Sequential substitutions in a nanobody modeled against bacterial ribosomal protein uL22

The target was uL22, a bacterial protein of the large ribosomal subunit, part of which lines the tunnel through which new protein chains leave the ribosome. The sequence used may represent one domain of it. The binder was a nanobody of 114 residues, a single antibody domain that usually meets its target through three loops, CDR1, CDR2 and CDR3. Both the structures and the binding outcomes described here were computed from models of the two chains together, and none was measured.

Sequence of the target, uL22: MIVVKNNSVSKSARKVRQVSDLIRRKKVEEALRILRFNDKKEISIMLTKLLNSGLQIASDSEKYDLDNLIVETIEVNEGPTLKRIQPRAQGRAFRIRKRTSYVTVALKEA

Sequence of the starting nanobody: DVQLQESGGGLVQAGGSLRLSCAASGSIFDFFGLGWWRQAPGKEREFVARIYFYGITTLADSVKGRFTISIDSAENTLALQMNRLKPEDTAVYYCFAKLGDDYWGQGTQVTVSS

Predicted starting complex, target first:
């Protein structure tokens, strides 16, 4: 089983799940095809890169048939909320909150 | 309907080079994987090289360091650059594509003389 993680996803867990639910338990080939044509481009590109990292690990190990890999699990958990201070005229500071997600993907041979 | 057409095969002396090309019907970027297999007389077809989506490549141990697989996006072709050829590389080379099902070209003969 191959496990890959992205703990720096700058999208809410809810938004990431809208896309990750489409590819859970699919063959990696089909998952990549789904992501290529999905309207949520930023999340789809992020998940595509994550799957490709898993494929690279599987290829380097020489223990897997890449054509038979499936997306066994995708776990999407809330990460930290990032806080930014933006200066404003009149000397007041203003905080921006940015939600993040932790995404973990497990690949296995079918 | 996927159609694959190989080209670039021929006769070459040991130590020489050849470049094989494979043209596909439709966009070559639609395939999950593309590759090359070869079959020598009296032997089973064997894996040579494969390139996966986003450029992940795998080569057979017998050709590592001598062969390079690539996609030429401008020509919409899969290429196999074969350097330092040996007589044991003599075979029919088949283009392979994966798009759900497996697709094979008709093959191109590569003959390496000693």
């Amino acid at each position: 089983m191959i496990v890959v993680k992205n703990n720096s996803v700058s999208k809410s867990a809810r938004k990431v799940r809208q896309v990750s639910d489409l590819i859970r338990r699919k063959k990696v080939e089909e998952a990549l095809r789904i992501l290529r044509f999905n309207d949520k481009k930023e999340i789809s590109i992020m998940l595509t890169k994550l799957l490709n990292s898993g494929l690279q690990i599987a290829s380097d190990s020489e223990k897997y048939d890449l054509d038979n890999l499936i997306v066994e699990t995708i776990e999407v958990n809330e990460g930290p909320t990032l806080k930014r201070i933006q200066p404003r005229a009149q000397g007041r500071a203003f905080r921006i909150r940015k939600r993040t997600s932790y995404v973990t993907v497990a690949l296995k041979e079918a | 309907d996927v159609q694959l057409q190989e080209s670039g095969g021929g006769l070459v002396q040991a130590g020489g080079s050849l470049r094989l090309s494979c043209a596909a019907s439709g966009s070559i970027f639609d395939f999950f994987g593309l590759g090359w297999w070869r079959q020598a007389p009296g032997k089973e077809r064997e894996f040579v090289a494969r390139i996966y989506f986003y450029g992940i490549t795998t080569l057979a141990d017998s050709v590592k360091g001598r062969f390079t697989i690539s996609i030429d996006s401008a020509e919409n072709t899969l290429a196999l650059q074969m350097n330092r050829l040996k007589p044991e590389d003599t075979a029919v080379y088949y283009c392979f594509a994966k798009l759900g099902d497996d697709y094979w070209g008709q093959g191109t003969q590569v003959t390496v003389s000693s």

Residues are numbered sequentially along each chain, so the nanobody numbers do not follow an antibody scheme. The starting design had no reliable placement on uL22. Its loops could be located in the sequence, with CDR1 around positions 29 to 33, CDR2 around 50 to 58 and CDR3 around 98 to 102, but its contacts could not be read with confidence. Each mutant below was compared with the parent sequence, meaning the best-ranked design at that point.

The first mutant carried a single substitution, T58R, at the end of CDR2. With no dependable model of the parent sequence, nothing certain could be said about what T58 touched. The mutant ranked about level with the parent sequence, which was therefore retained. In its model R58 made only slight contact with S59 and Y64 of the target. A long, charged side chain extended the binder's reach here, but such light contact would be expected to add little.

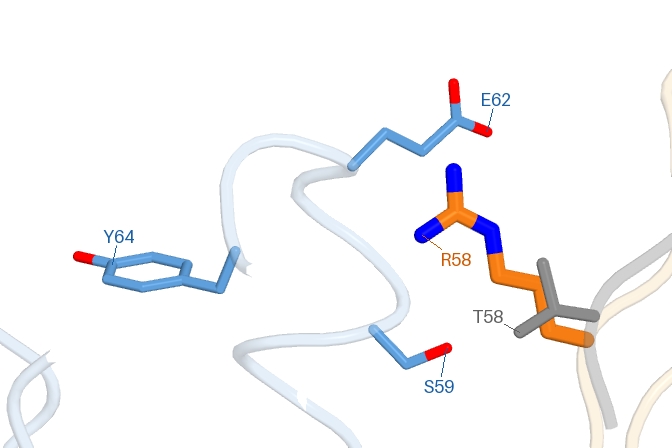
Close-up of T58R, with the old side chain in gray, the new one in orange and target residues S59, E62 and Y64 in blue. Throughout, dashed lines are the polar contacts of just the one model drawn; only those that persist from model to model count as bonds in the text.

The second mutant combined T58R with L99R in CDR3. The contacts of T58 and L99 were equally unreadable in the parent sequence. This mutant ranked higher, and both substitutions were carried forward. R58 now hydrogen-bonded to the backbone of the target's Y64 and packed against L66, while R99 lightly touched E29 and R33. Since T58R alone had made no difference, the predicted gain depended on adding L99R. Attraction between R99 and the acidic E29 may have contributed, although the nearby R33 would oppose it.

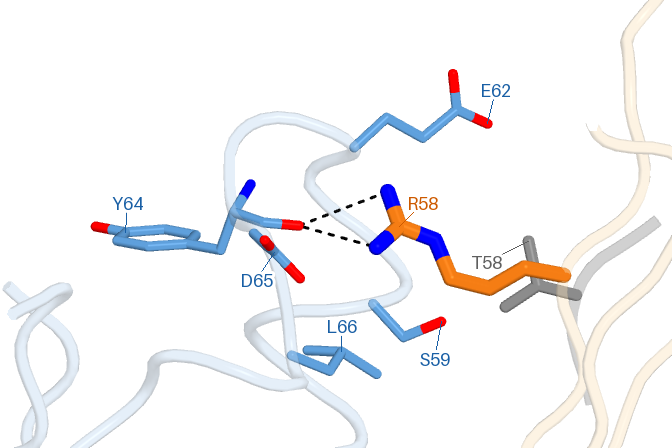
Close-up of T58R, with target residues S59, E62, Y64, D65 and L66 in blue.

The next mutant paired T57I in CDR2 with K98R in CDR3. T57 had grazed the target's S59, and K98 had packed against its D67. In silico the mutant performed about as well as the parent sequence, which stayed in place. I57 still only grazed S59. R98 packed against E29 and D67 and formed a salt bridge with D67, and the binder's Y52 gained a hydrogen bond to D67. Arginine suits an acidic neighbor, but lysine already carried the same charge, which may be why the exchange changed so little.

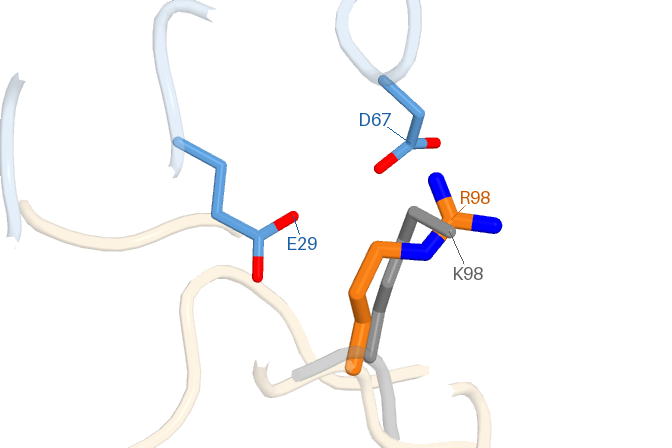
Close-up of K98R, with target residues E29 and D67 in blue.

K98R was then made alone, again replacing a lysine that packed against D67. It too scored about the same, and the parent sequence was unchanged. The new contacts matched those of the double mutant: R98 against E29 and D67, a salt bridge to D67, and a hydrogen bond from the binder's Y52 to D67. Better-looking contacts did not translate into a predicted gain, and the contacts do not say why.

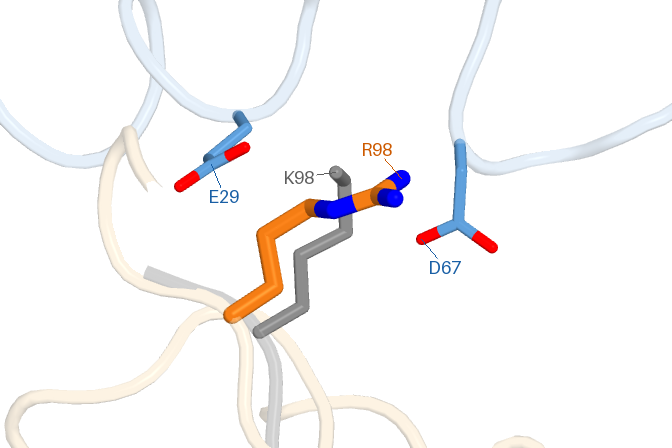
Close-up of K98R made alone, with target residues E29 and D67 in blue.

Another mutant joined G33S in CDR1 to Y52F in CDR2. G33 had no steady contact with the target, whereas the ring of Y52 packed against L66. The pair was superior to the parent sequence by the score, and both substitutions were kept. S33 still had no steady contact, and F52 packed against L66 as the tyrosine had. Losing a polar hydroxyl beside a greasy leucine is a plausible benefit, but the two substitutions were not separated, so neither can be given the credit.

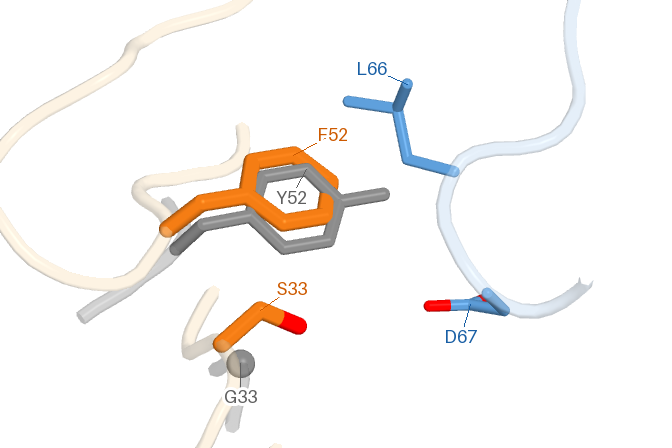
Close-up of Y52F and G33S, with target residues L66 and D67 in blue.

Y54N in CDR2 and G100R in CDR3 came next. Y54 had packed against the target's T48 and N52, and the backbone of G100 had hydrogen-bonded to E29. This mutant ranked far lower, and the parent sequence was retained. The model no longer gave a trustworthy placement, so no new contacts can be described for N54 or R100. Putting a bulky arginine where glycine had sat close to the target may have caused a clash, but the share of each substitution is unknown.

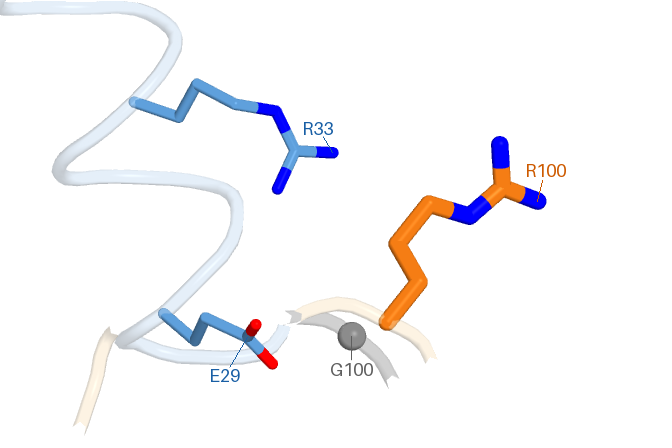
Close-up of G100R, with target residues E29 and R33 in blue.

The following mutant changed two CDR2 residues, R50N and F52V. R50 had formed a salt bridge with the target's D67, and F52 had packed against L66. In silico it underperformed the parent sequence by a wide margin, and neither substitution was kept. Confidence in the placement was lost, leaving no contacts to compare. Asparagine has no charge to offer D67, and valine is smaller than phenylalanine and has no ring, so both anchors were probably weakened together.

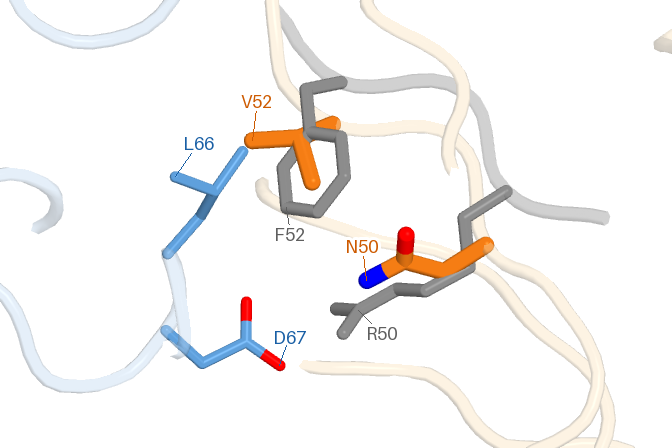
Close-up of F52V and R50N, with target residues L66 and D67 in blue.

Four substitutions were then made at once: F29D in CDR1, F53V and Y54A in CDR2, and K98R in CDR3. The backbone of F29 had hydrogen-bonded to the target's R36. F53 had lightly touched L32, T48 and N52, Y54 had packed against T48 and N52, and K98 had packed against D67. The mutant was a better predicted binder, and all four changes entered the parent sequence. D29 lightly touched R36, V53 brushed L32, N52 and L55, and A54 packed against N52. R98 packed against D67 and formed a salt bridge with it, while the binder's F32 now packed against L66. Smaller side chains at 53 and 54 may have let the loop sit more comfortably, but the group cannot be divided into separate effects.

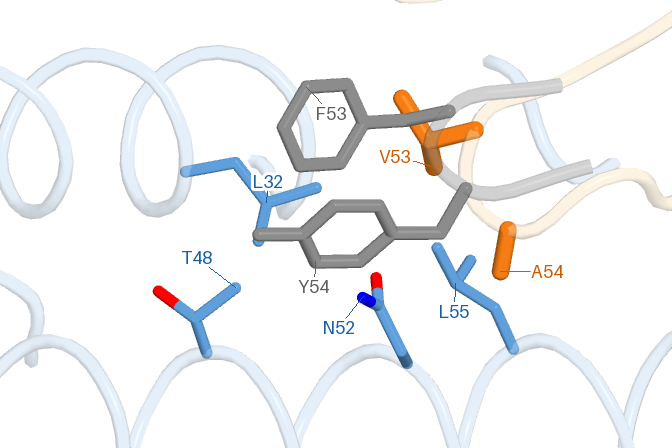
Close-up of F53V and Y54A, with target residues L32, T48, N52 and L55 in blue.

A54Q and I56H, both in CDR2, formed the next mutant. A54 had packed against the target's N52, and I56 against L55 and Q56. The result was a large predicted loss, and the parent sequence stood. No dependable placement remained. Glutamine is bulkier than alanine, and histidine is more polar than isoleucine, which suits L55 poorly; either could have done harm.

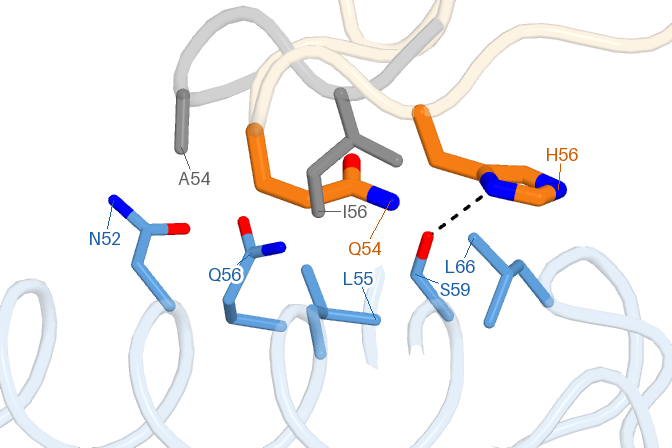
Close-up of I56H and A54Q, with target residues N52, L55, Q56, S59 and L66 in blue.

Next, R58T in CDR2 was combined with R98H in CDR3. R58 had lightly touched the target's S59 and E62, and R98 had packed against D67 and held a salt bridge with it. The mutant was inferior by the score, and the parent sequence was kept. T58 merely skimmed S59, and H98 hydrogen-bonded to E29 but no longer paired with D67. The likeliest cause is the loss of positive charge facing an acidic part of the target, though the two positions were not tested apart.

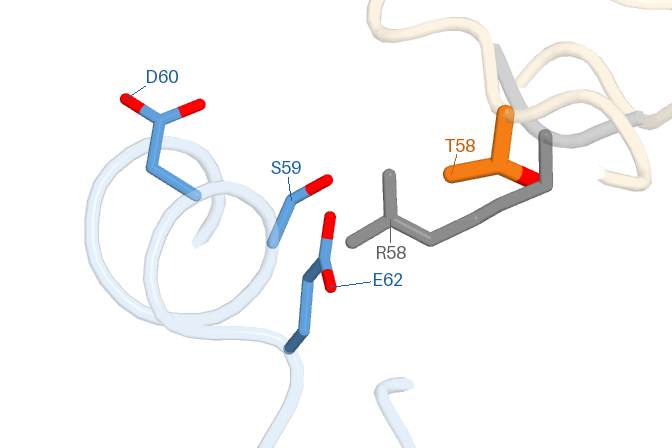
Close-up of R58T, with target residues S59, D60 and E62 in blue.

Another mutant returned four positions to their starting residues: S33G in CDR1, V53F in CDR2, and R98K and R99L in CDR3. S33 had no steady contact with the target, and V53 lightly touched L32, N52 and L55. R98 packed against D67 and formed a salt bridge with it, and R99 brushed E29 and R33. Together the four ranked far lower, and none was adopted. The binder shifted on the target. The backbone of G33 hydrogen-bonded to E29, F53 packed against L32, K98 had no steady contact, and L99 only brushed R33. Elsewhere in the binder, F32 moved from L66 to R33, R50 formed a salt bridge with E29, F52 packed against D67, and G100 lost its backbone hydrogen bond to E29. Losing the charge of R99 and the R98 salt bridge may have helped to loosen the original arrangement, but no single reversion can be blamed.

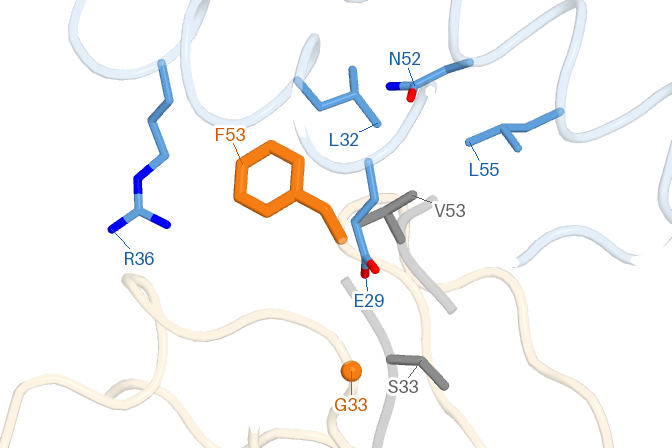
Close-up of V53F and S33G, with target residues E29, L32, R36, N52 and L55 in blue.

The next four substitutions were D30R and F32H in CDR1, F52M in CDR2 and R98V in CDR3. D30 had formed a salt bridge with the target's R36. F32 had packed against E29, L32, L55 and L66, F52 against L66, and R98 against D67, with a salt bridge as well. This was a far poorer predicted binder, and the parent sequence remained. The placement could no longer be trusted. D30R would set a positive charge against the positive R36, a likely source of repulsion, but three other contacts were altered at the same time.

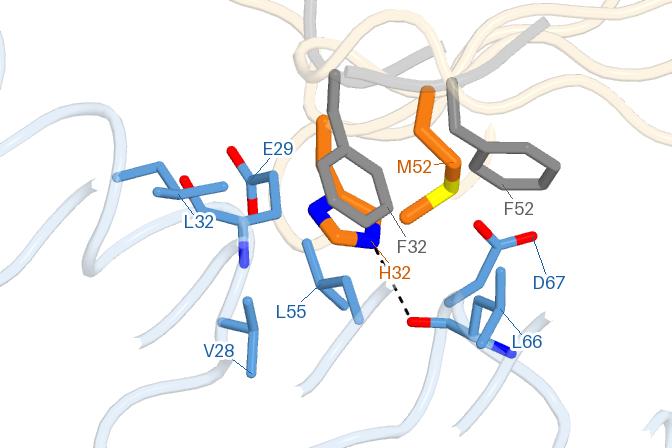
Close-up of F32H and F52M, with target residues V28, E29, L32, L55, L66 and D67 in blue.

A54S was tested alone in CDR2, where A54 packed against the target's N52. It ranked lower than the parent sequence, which was left unchanged. S54 packed against N52 just as alanine had, so the contacts do not account for the predicted loss. The added hydroxyl is small but polar, and the position evidently tolerated it poorly in the model.

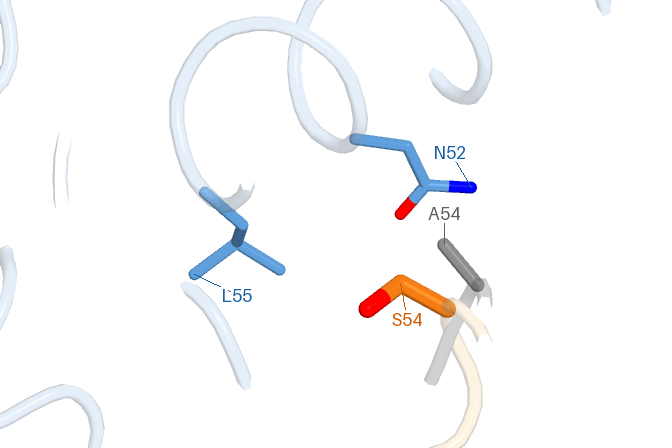
Close-up of A54S, with target residues N52 and L55 in blue.

D102N was a single substitution in CDR3, at a residue with no steady contact with the target. It outperformed the parent sequence in silico and was carried forward. N102 made no steady contact either. The difference appeared at the binder's R98, which now also packed against E29 and formed a salt bridge with it, while coming near K27, a like charge. Removing a negative charge from the loop may have left R98 freer to engage the target's acids, though this remains an inference.

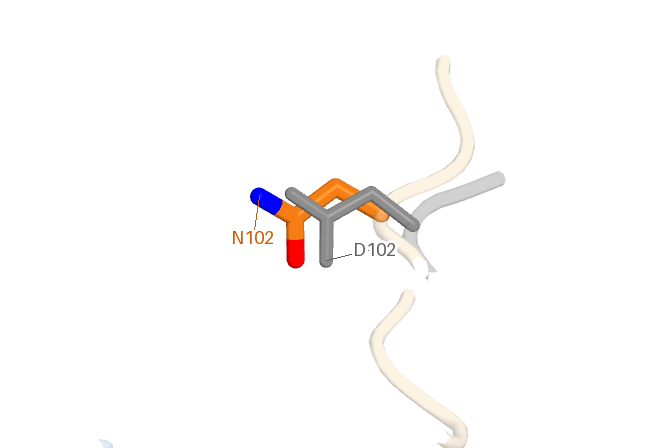
Close-up of D102N, with no target residue close enough to be drawn.

A54W and I56V were then placed together in CDR2. A54 had packed against the target's N52, and I56 against L55 and Q56. The mutant ranked far lower and was not adopted. W54 packed against both N52 and L55, but V56 made only faint contact with Q56 and S59, and the binder's F32 lost its packing on L55. The large tryptophan probably displaced neighbors that had used the same leucine, although the smaller valine may also have cost contact.

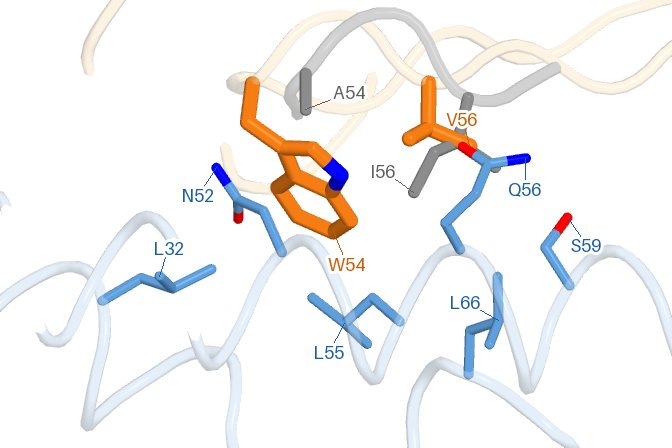
Close-up of A54W and I56V, with target residues L32, N52, L55, Q56, S59 and L66 in blue.

D101R changed a CDR3 residue that had no steady contact with the target. It was inferior by the score, and the parent sequence was retained. R101 had no steady contact either. The substitution reversed a charge, but the contacts offer no explanation for the result.

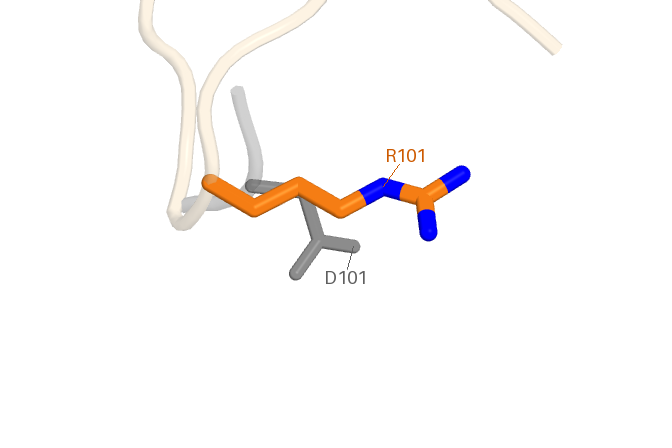
Close-up of D101R, with no target residue close enough to be drawn.

Two arginines were replaced in the next mutant, R50L in CDR2 and R98L in CDR3. R50 had held a salt bridge with the target's D67. R98 had packed against E29 and D67 with salt bridges to both, and had sat near the like-charged K27. A large predicted loss followed, and neither leucine was kept. L50 had no steady contact, while L98 still packed against E29 and D67. The binder's F32 packed against D67, S33 hydrogen-bonded to D67, and I56 packed against S59. These gains did not compensate, probably because leucine cannot pair with acidic residues.

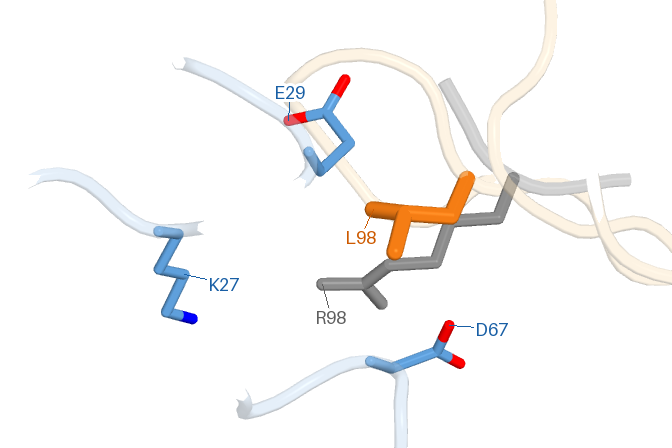
Close-up of R98L, with target residues K27, E29 and D67 in blue.

V53N, A54V and I56L in CDR2 were combined with R98L in CDR3. V53 had lightly touched the target's L32, N52 and L55, A54 had packed against N52, and I56 against L55 and Q56. R98 had its salt bridges to E29 and D67, its packing on both, and K27 nearby. The mutant fell far below the parent sequence, which stayed as it was. Its placement was unreliable, so new contacts cannot be given. Loss of the R98 charge is a reasonable suspect, but the four changes were not separated.

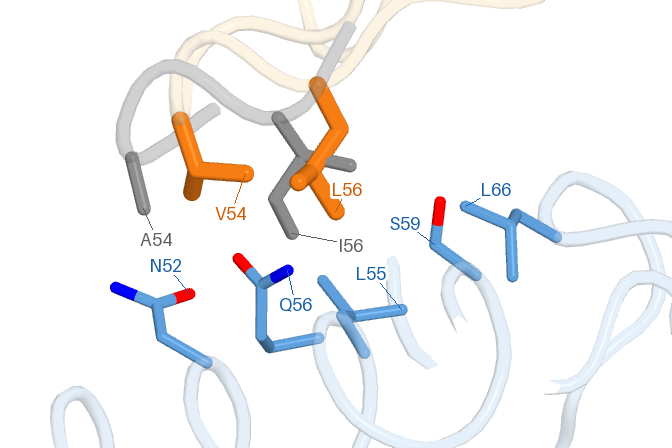
Close-up of I56L and A54V, with target residues N52, L55, Q56, S59 and L66 in blue.

T57I was tested by itself at a CDR2 residue that only grazed the target's S59. It matched the parent sequence closely and was not carried forward. I57 lost even that slight contact. A residue so lightly engaged probably had little to lose.

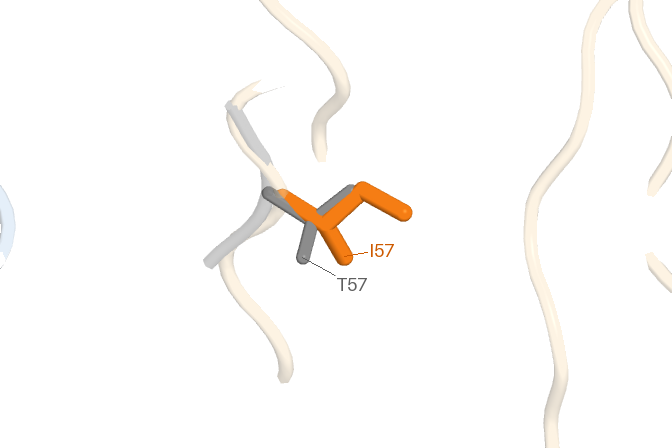
Close-up of T57I, with no target residue close enough to be drawn.

The best-ranked design was therefore the parent sequence established by D102N. It differed from the starting nanobody by F29D, G33S, Y52F, F53V, Y54A, T58R, K98R, L99R and D102N. It ranked far better than the start, and its modeled placement was confident.

Sequence of the final design: DVQLQESGGGLVQAGGSLRLSCAASGSIDDFFSLGWWRQAPGKEREFVARIFVAGITRLADSVKGRFTISIDSAENTLALQMNRLKPEDTAVYYCFARRGDNYWGQGTQVTVSS

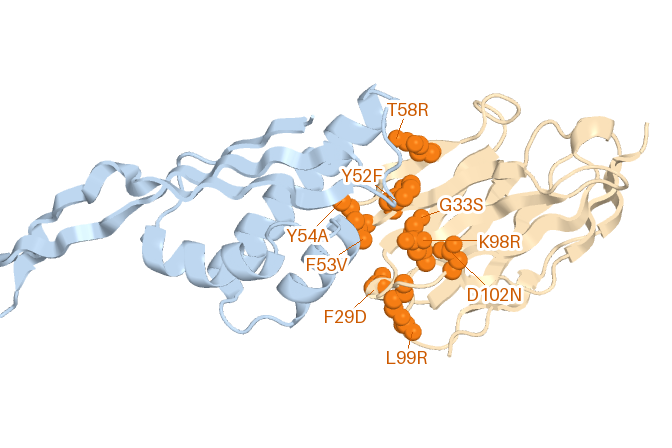
The whole final complex, with the target in pale blue, the binder in pale orange and the side chains that differ from the start shown as orange spheres.

For this face of uL22, the predictions favor a binder that joins a greasy center to well-placed charges. The center was formed by F32, F52 and I56 of the nanobody, against L32, L55 and L66 of the target. Position 52 favored an aromatic ring, since both valine and methionine appeared in mutants that fell far behind. Histidine at 32 and histidine, valine or leucine at 56 met the same fate, but always alongside other substitutions, so the case for F32 and I56 is suggestive only.

The charges should answer those of the target. R50 paired with D67, and R98 with both E29 and D67. Every replacement of either arginine occurred in a lower-ranked mutant, though never alone, and K98R by itself had made no difference in an early parent sequence. On the other side, D30 paired with R36, where a positive residue would be expected to repel. R58 reached the backbone of Y64 and packed against L66, but its benefit was not shown in isolation. L99R brought a predicted gain once R58 was present.

Position 54 favored a small, nonpolar residue. Serine alone ranked lower, and glutamine, tryptophan and valine all appeared in far weaker mutants. G100, whose backbone hydrogen-bonded to E29, is best left as glycine, with the caution that arginine was tried there only beside Y54N. Residues without direct contact still mattered: D101 was better kept, whereas asparagine was favored at 102. Position 57 was permissive. The designs to avoid, on these predictions, are those that remove the arginines facing E29 and D67, put positive charge against R36, or crowd the loop around position 54.